# Shaping a minibinder, one side chain at a time

Our target is bacterial D-glycero-beta-D-manno-heptose 1-phosphate adenylyltransferase.

Target sequence: MINTQSKIFENLPPALEVIHQWQAAGDKIVFTNGCFDILHLGHVDHLEKARHLGNKLVLGLNTDSSICRLKGPERPLQDEMSRARVMASLLFVDMVILFSEDTPYELIAAIKPDILVKGDDYAIENIVGHDIVQKNGGIVKTITLVQGYSTTRIIEKIKKQIKS

Starting binder: MSELLRTVRELLRRASDQDLDLLAKQVRHEAKKKGGELTPSEYFKVFVRMFFDGPGDSDDLDESEEEMAEAGRVVRAAVRRAEARMAARAAR

A model of the two together, with the target as the first chain:
């Protein structure tokens, strides 16, 4: 029976118990993080490709408060439990962990993923968390984002329709 | 002090010297791609992309250009300190 709620963890210790069981079974853990406010093809395509790098995809999802602090008072557009459930409904997402820290450093250090994934707008050696992952025997990969899709483009299109 | 500035200052204070060195290296990379110095707002955007954003999250910001520039000047000061440390190590 499908249960998307069971993929969502608000607290790290229960999530780590599941991750450790996967690792003990020999599963390769892929990790990435994000806001994932208004889901678009760039998110979906990137995450599906990330999942294919390993056996389980763990998604670190920013809380509403962490997004608001850096992205402004009108972000996020969708609350964290809504965003979490939407992401957990994706076939290629095996776990969603909410985190309230402003960076994913502590989460990456705790999970010790086999593969850390980022978009391709970075030099690999400049990716935050690169050292932690490599010290634990993992790798960092970049995956190209599909062009032309963004939350900003969606917002701009909606704003034009309201004004006209 | 705005909540944006407070958050940026705290993140920079907590960041390791290694992370600040990575930020400085990325700023140099972006400046080379642009063919010139980054504006204060561009310093802020590089910082957010490196320390916070996931794939597909970039450039979704609800701050004014003025707010971004103010935060960017704080980021730029931290980058300049990191560059000085790297230069001192290279000169040994």
């Amino acid at each position: 029976m499908i249960n998307t709620q069971s993929k969502i963890f608000e607290n790290l210790p229960p999530a780590l118990e599941v991750i450790h069981q996967w690792q003990a079974a020999g599963d390769k853990i892929v990790f990435t993080n994000g806001c994932f406010d208004i889901l678009h093809l760039g998110h979906v395509d990137h995450l599906e490709k990330a999942r294919h790098l390993g056996n389980k995809l763990v998604l670190g999802l920013n809380t509403d408060s962490s997004i608001c602090r850096l992205k402004g008072p009108e972000r996020p557009l969708q609350d964290e439990m809504s965003r979490a459930r939407v992401m957990a409904s994706l076939l290629f997402v095996d776990m969603v962990i909410l985190f309230s820290e402003d960076t994913p450093y502590e989460l990456i250090a705790a999970i010790k993923p086999d593969i850390l994934v980022k978009g391709d707008d970075y030099a690999i050696e400049n990716i935050v968390g690169h050292d932690i992952v490599q010290k634990n025997g993992g790798i960092v990969k970049t995956i190209t984002l599909v062009q032309g899709y963004s939350t900003t483009r969606i917002i701009e299109k909606i704003k034009k329709q309201i004004k006209s | 002090m705005s909540e944006l500035l407070r958050t940026v200052r705290e993140l920079l204070r907590r960041a390791s010297d290694q992370d600040l060195d990575l930020l400085a290296k990325q700023v140099r990379h972006e400046a080379k791609k642009k063919g010139g110095e980054l504006t204060p707002s561009e310093y802020f955007k590089v910082f957010v992309r490196m320390f916070f954003d996931g794939p597909g999250d970039s450039d979704d910001l609800d701050e004014s250009e003025e707010e971004m520039a103010e935060a960017g000047r704080v980021v730029r000061a931290a980058v300049r300190r990191a560059e000085a440390r790297m230069a001192a190590r290279a000169a040994r």

Every structure and effect here is computed rather than measured, resting on a prediction model's assessment of the interface.

## The binder's loop

We begin with F52→I in the binder's loop, and predicted affinity is about the same. The phenylalanine touches target C35, N62, S66, I67, L70 and K71, while isoleucine reaches only L70. The contacts don't explain why that loss costs so little. The start remains the running best.

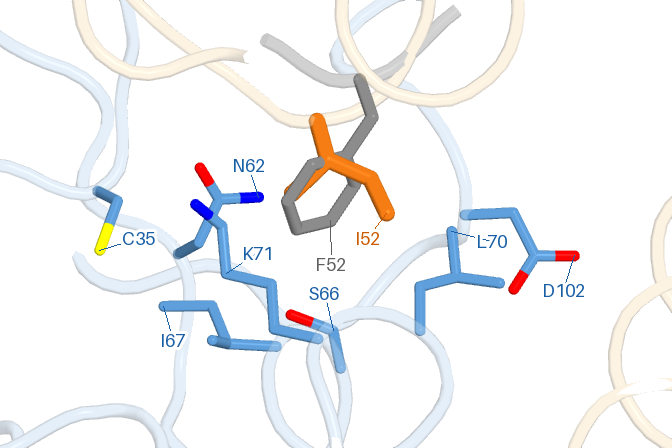
F52→I near target C35, I67, L70 and K71, with the old side chain gray, the new one orange and target residues blue. Here and below, any dashes link polar atoms that lie close in one sampled model; the text follows the consensus of the predictions, so the two can differ.

Next, D62→M is expected to hurt. Aspartate hydrogen-bonds to the backbones of target K71 and E74, whereas methionine merely rests against target R75. Binder L61 and E63 also let go of K71, suggesting that the whole stretch loosens.

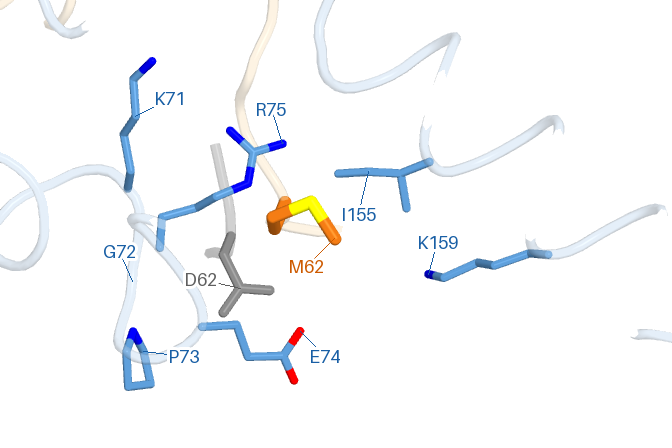
D62→M beside target K71, E74 and R75.

One position along, E63→Y is predicted to boost binding. Glutamate touches target K71 and hydrogen-bonds to the G72 backbone. Tyrosine keeps both contacts, spreads over target L70 and G72, and bonds to the L70 backbone too. A broad ring with a polar tip probably suits this mix of carbon and backbone groups. Binder D57 and D60 also gain salt bridges to K71. We carry Y63 forward.

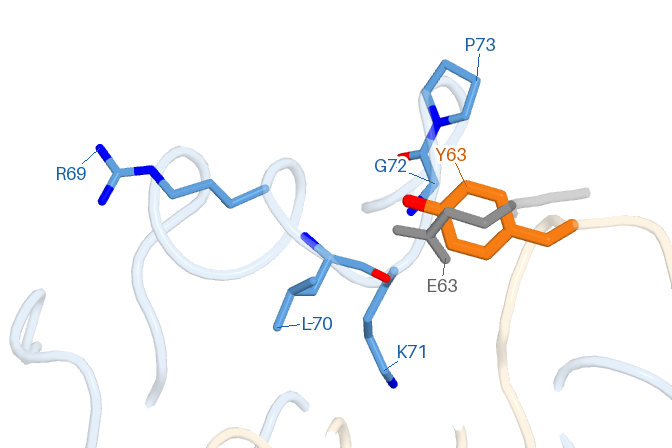
E63→Y beside target L70, K71 and G72.

## The second helix

With Q26→F, predicted binding is essentially unchanged. Glutamine lies against target Y122 and hydrogen-bonds to N126, while phenylalanine leans on both. The added surface may offset the lost bond. We keep Q26.

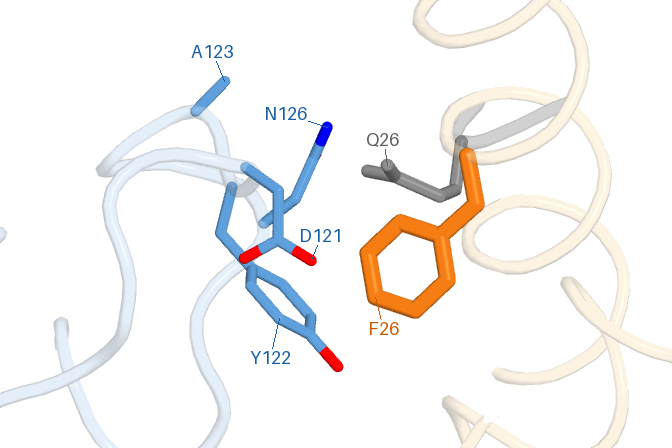
Q26→F near target Y122 and N126.

The H29→N candidate is about as likely to bind, by the model, as the running best. Either side chain only grazes target A123 and N126, so there seems to be little at stake, and H29 stays.

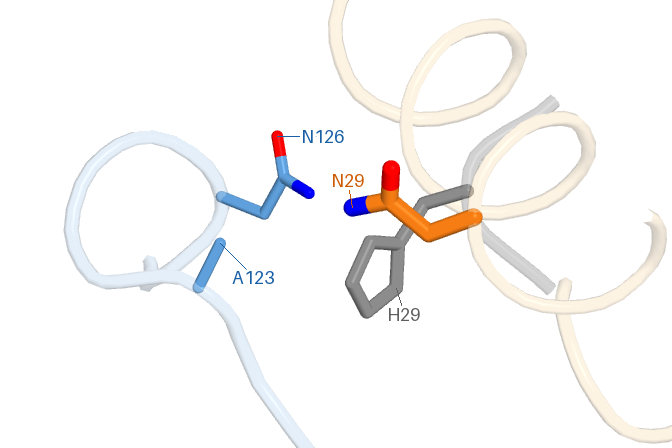
H29→N near target A123 and N126.

## The patch around target L70

Back at binder position 52, F52→L makes predicted affinity much higher. Leucine holds on to target C35, I67, L70 and K71, giving up N62 and S66. Elsewhere, binder L11, H29 and D53 pick up target R69, A123 and P104, respectively. Recall that isoleucine, the same size but branched nearer the backbone, reaches only L70. Shape may therefore matter more than size, although that candidate also lacks Y63. L52 joins the running best.

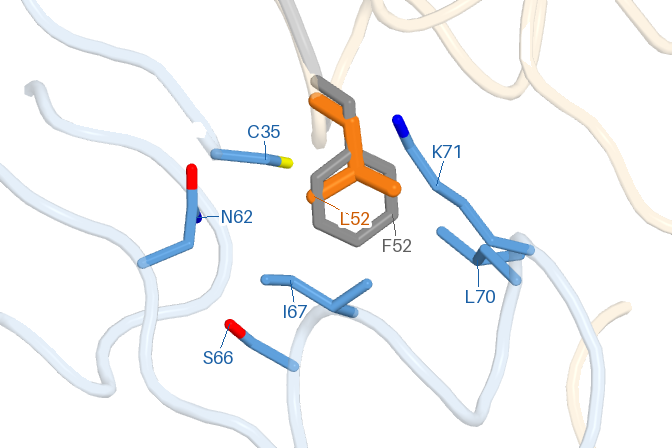
F52→L among target C35, I67, L70 and K71.

Next door, at the end of the third helix, F51→V is predicted to destabilize the complex severely. The ring spans target L70, D102 and T103, but valine touches only L70, and binder L52 loses target I67. Valine appears too short for this surface.

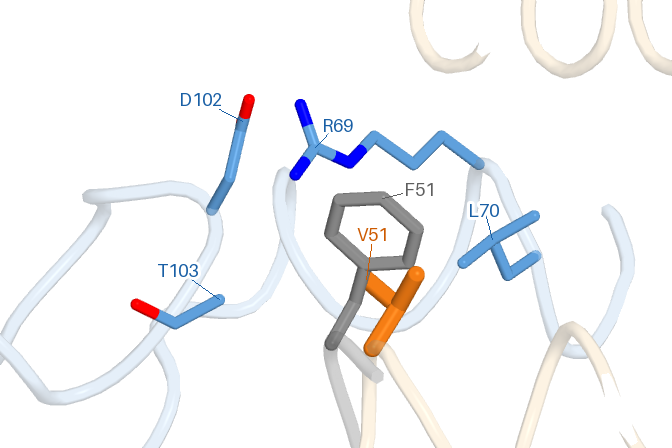
F51→V facing target L70, D102 and T103.

In the first helix, L11→S is expected to hurt a great deal. Leucine nestles against target R69 and L70, while small, polar serine makes no lasting contact. The likely cost is the loss of hydrophobic cover over this patch.

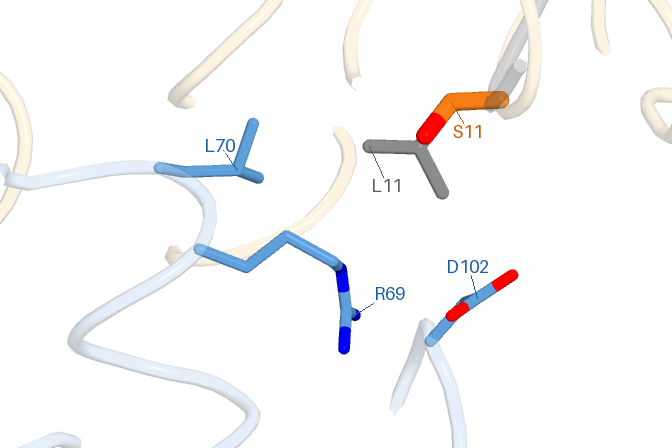
L11→S near target R69, L70 and D102.

A helical turn away, T7→R sharply lowers predicted affinity. Both side chains touch target R69, but binder L11 now loses its own contact with that residue. A long, positive side chain may crowd or repel the target's arginine. F51, L11 and T7 all stay in the binder.

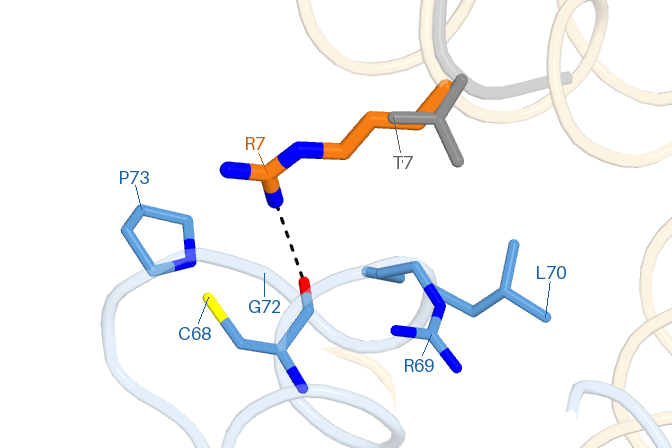
T7→R beside target C68, R69 and L70.

## Along the loop and the end of the third helix

We return to D62→M, now alongside L52 and Y63, and it is again predicted to diminish binding. This time the backbone bond to target K71 survives, as does contact with target R75, but aspartate's salt bridge to R75 disappears. Methionine offers no charged interaction in exchange, which may account for the drop.

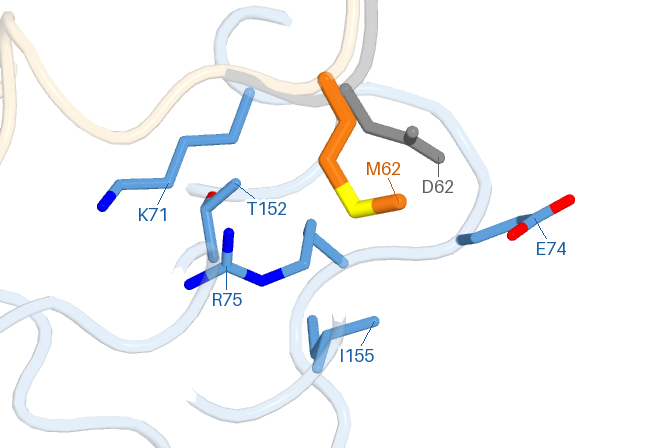
D62→M near target K71, R75 and T152.

The substitution G56→R has no appreciable effect on predicted binding. Glycine just brushes target L145 and arginine settles against it, yet the extra contact apparently adds little. We keep glycine.

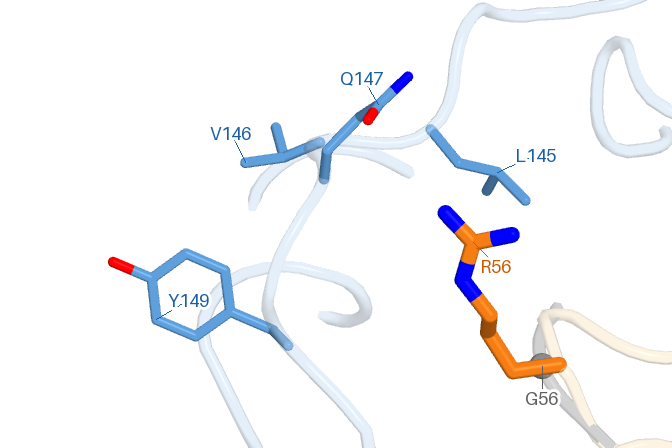
G56→R near target L145, V146 and Q147.

With P55→I, predicted affinity holds level. Proline and isoleucine both sit against target F36 and H46, so either nonpolar shape seems adequate. Contacts elsewhere are gained with target V128 and D131 and lost with N33, P104 and Y122. Proline stays.

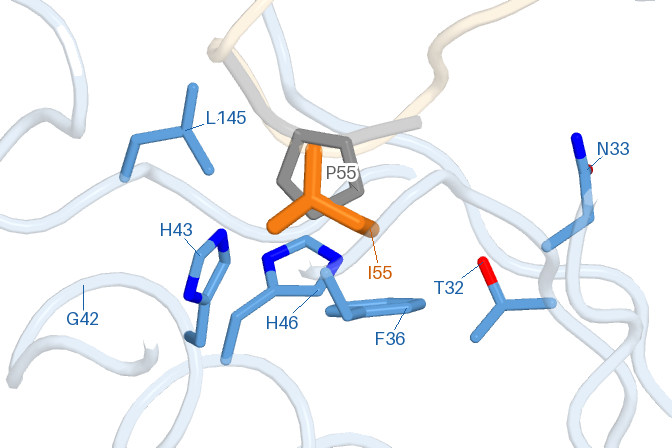
P55→I beside target F36, H43 and H46.

Now take D53→Y, which is less likely to bind, by the model. Aspartate hydrogen-bonds to target N33, touches P104 and forms a salt bridge with K118. Tyrosine trades these for contact with target K118, Y122 and I127. Its bulk probably fits too poorly to repay the lost polar bonds.

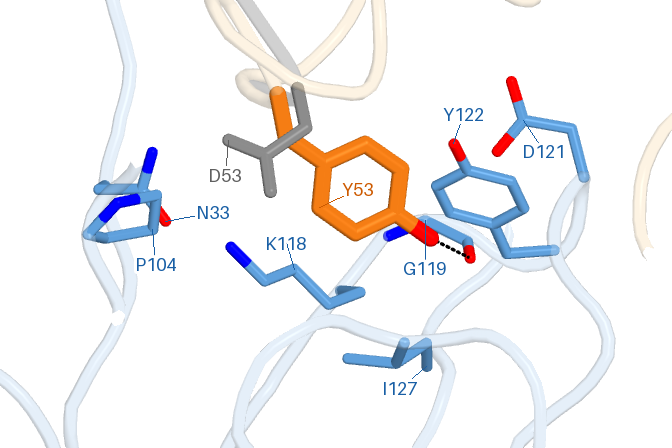
D53→Y among target N33, K118, Y122 and I127.

Reversing a charge with D62→K is predicted to destabilize the complex. The backbone bond to target K71 and the salt bridge to R75 both vanish. Lysine ends up near target K159, where the like charges presumably repel with nothing to compensate.

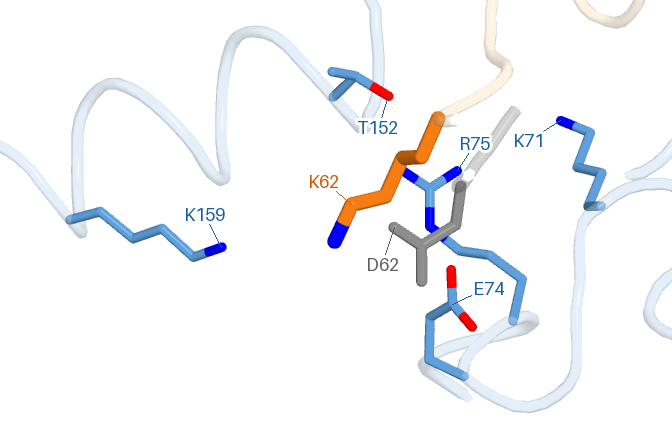
D62→K near target K71, R75 and K159.

For F51→L, predicted affinity is lower. Leucine retains target L70 and D102 but misses T103. It costs less than valine does, which suggests a simple trend: the more of this surface the side chain covers, the better. The running best still carries just L52 and Y63 as changes.

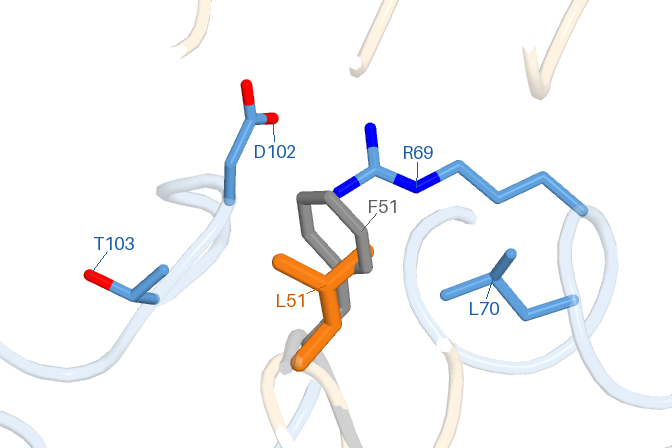
F51→L facing target L70, D102 and T103.

Removing a side chain with D53→G is expected to help. Aspartate's links to target N33 and P104 go, and a backbone hydrogen bond replaces the salt bridge to target K118. Meanwhile, binder Q18, L22 and K25 in the second helix gain contacts with target D131, V128 and N126, respectively. Set beside tyrosine, this suggests that a small, flexible residue lets the binder settle better. G53 enters the running best.

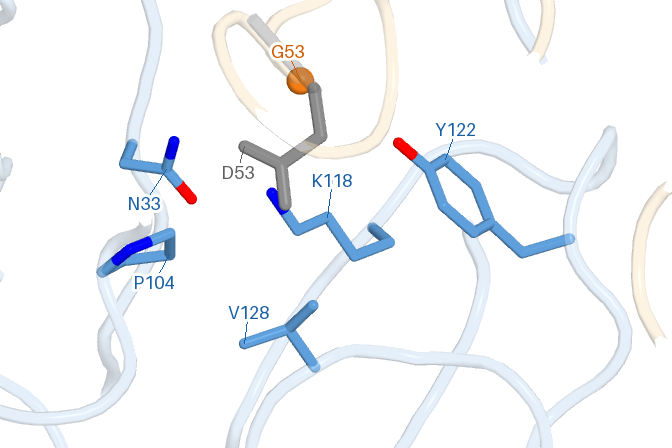
D53→G near target N33, P104 and K118.

With D62→R, predicted binding is roughly unchanged. Arginine gives up aspartate's contacts with target K71 and R75 and, like lysine, approaches target K159. It also forms a salt bridge to target E74, which may make up the difference, though G53 is now present too. We keep D62.

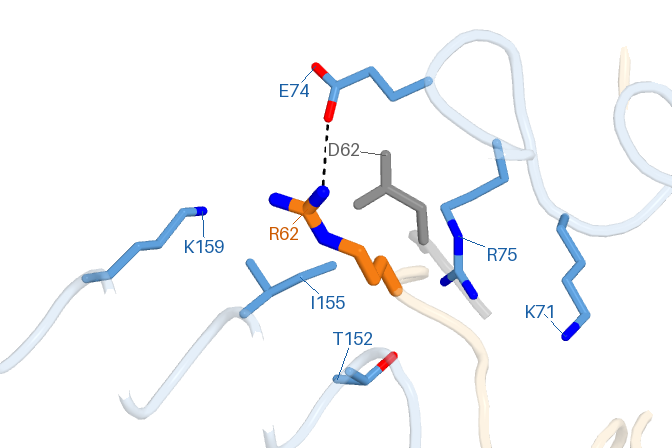
D62→R near target E74, R75 and K159.

## The interface as a whole

The best design overall carries F52→L + D53→G + E63→Y. Its predicted affinity is much higher than the start's, and the model is confident in its interface.

Final binder: MSELLRTVRELLRRASDQDLDLLAKQVRHEAKKKGGELTPSEYFKVFVRMFLGGPGDSDDLDYSEEEMAEAGRVVRAAVRRAEARMAARAAR

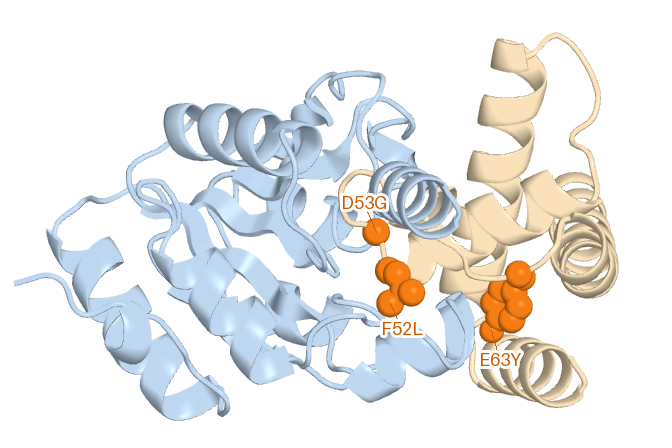
The final complex, with the target pale blue, the binder pale orange and the side chains that differ from the start as orange spheres.

So what does this target want? Above all, the predictions favor well-fitted hydrophobic cover around its L70. On the binder, that means leucine at 11, phenylalanine at 51, leucine at 52, and tyrosine at 63, which also hydrogen-bonds to the target backbone.

In the binder's loop, they favor glycine at 53 and aspartate at 62, where arginine is tolerated. Binder D57 and D60 pair with the target's positive K71, and D60 with R75 as well, though neither is varied here. The substitutions tried at binder positions 26, 29, 55 and 56 make little difference.

The predictions argue against smaller side chains at binder position 51, serine at 11, arginine at 7, a bulky tyrosine at 53, and methionine or lysine at 62.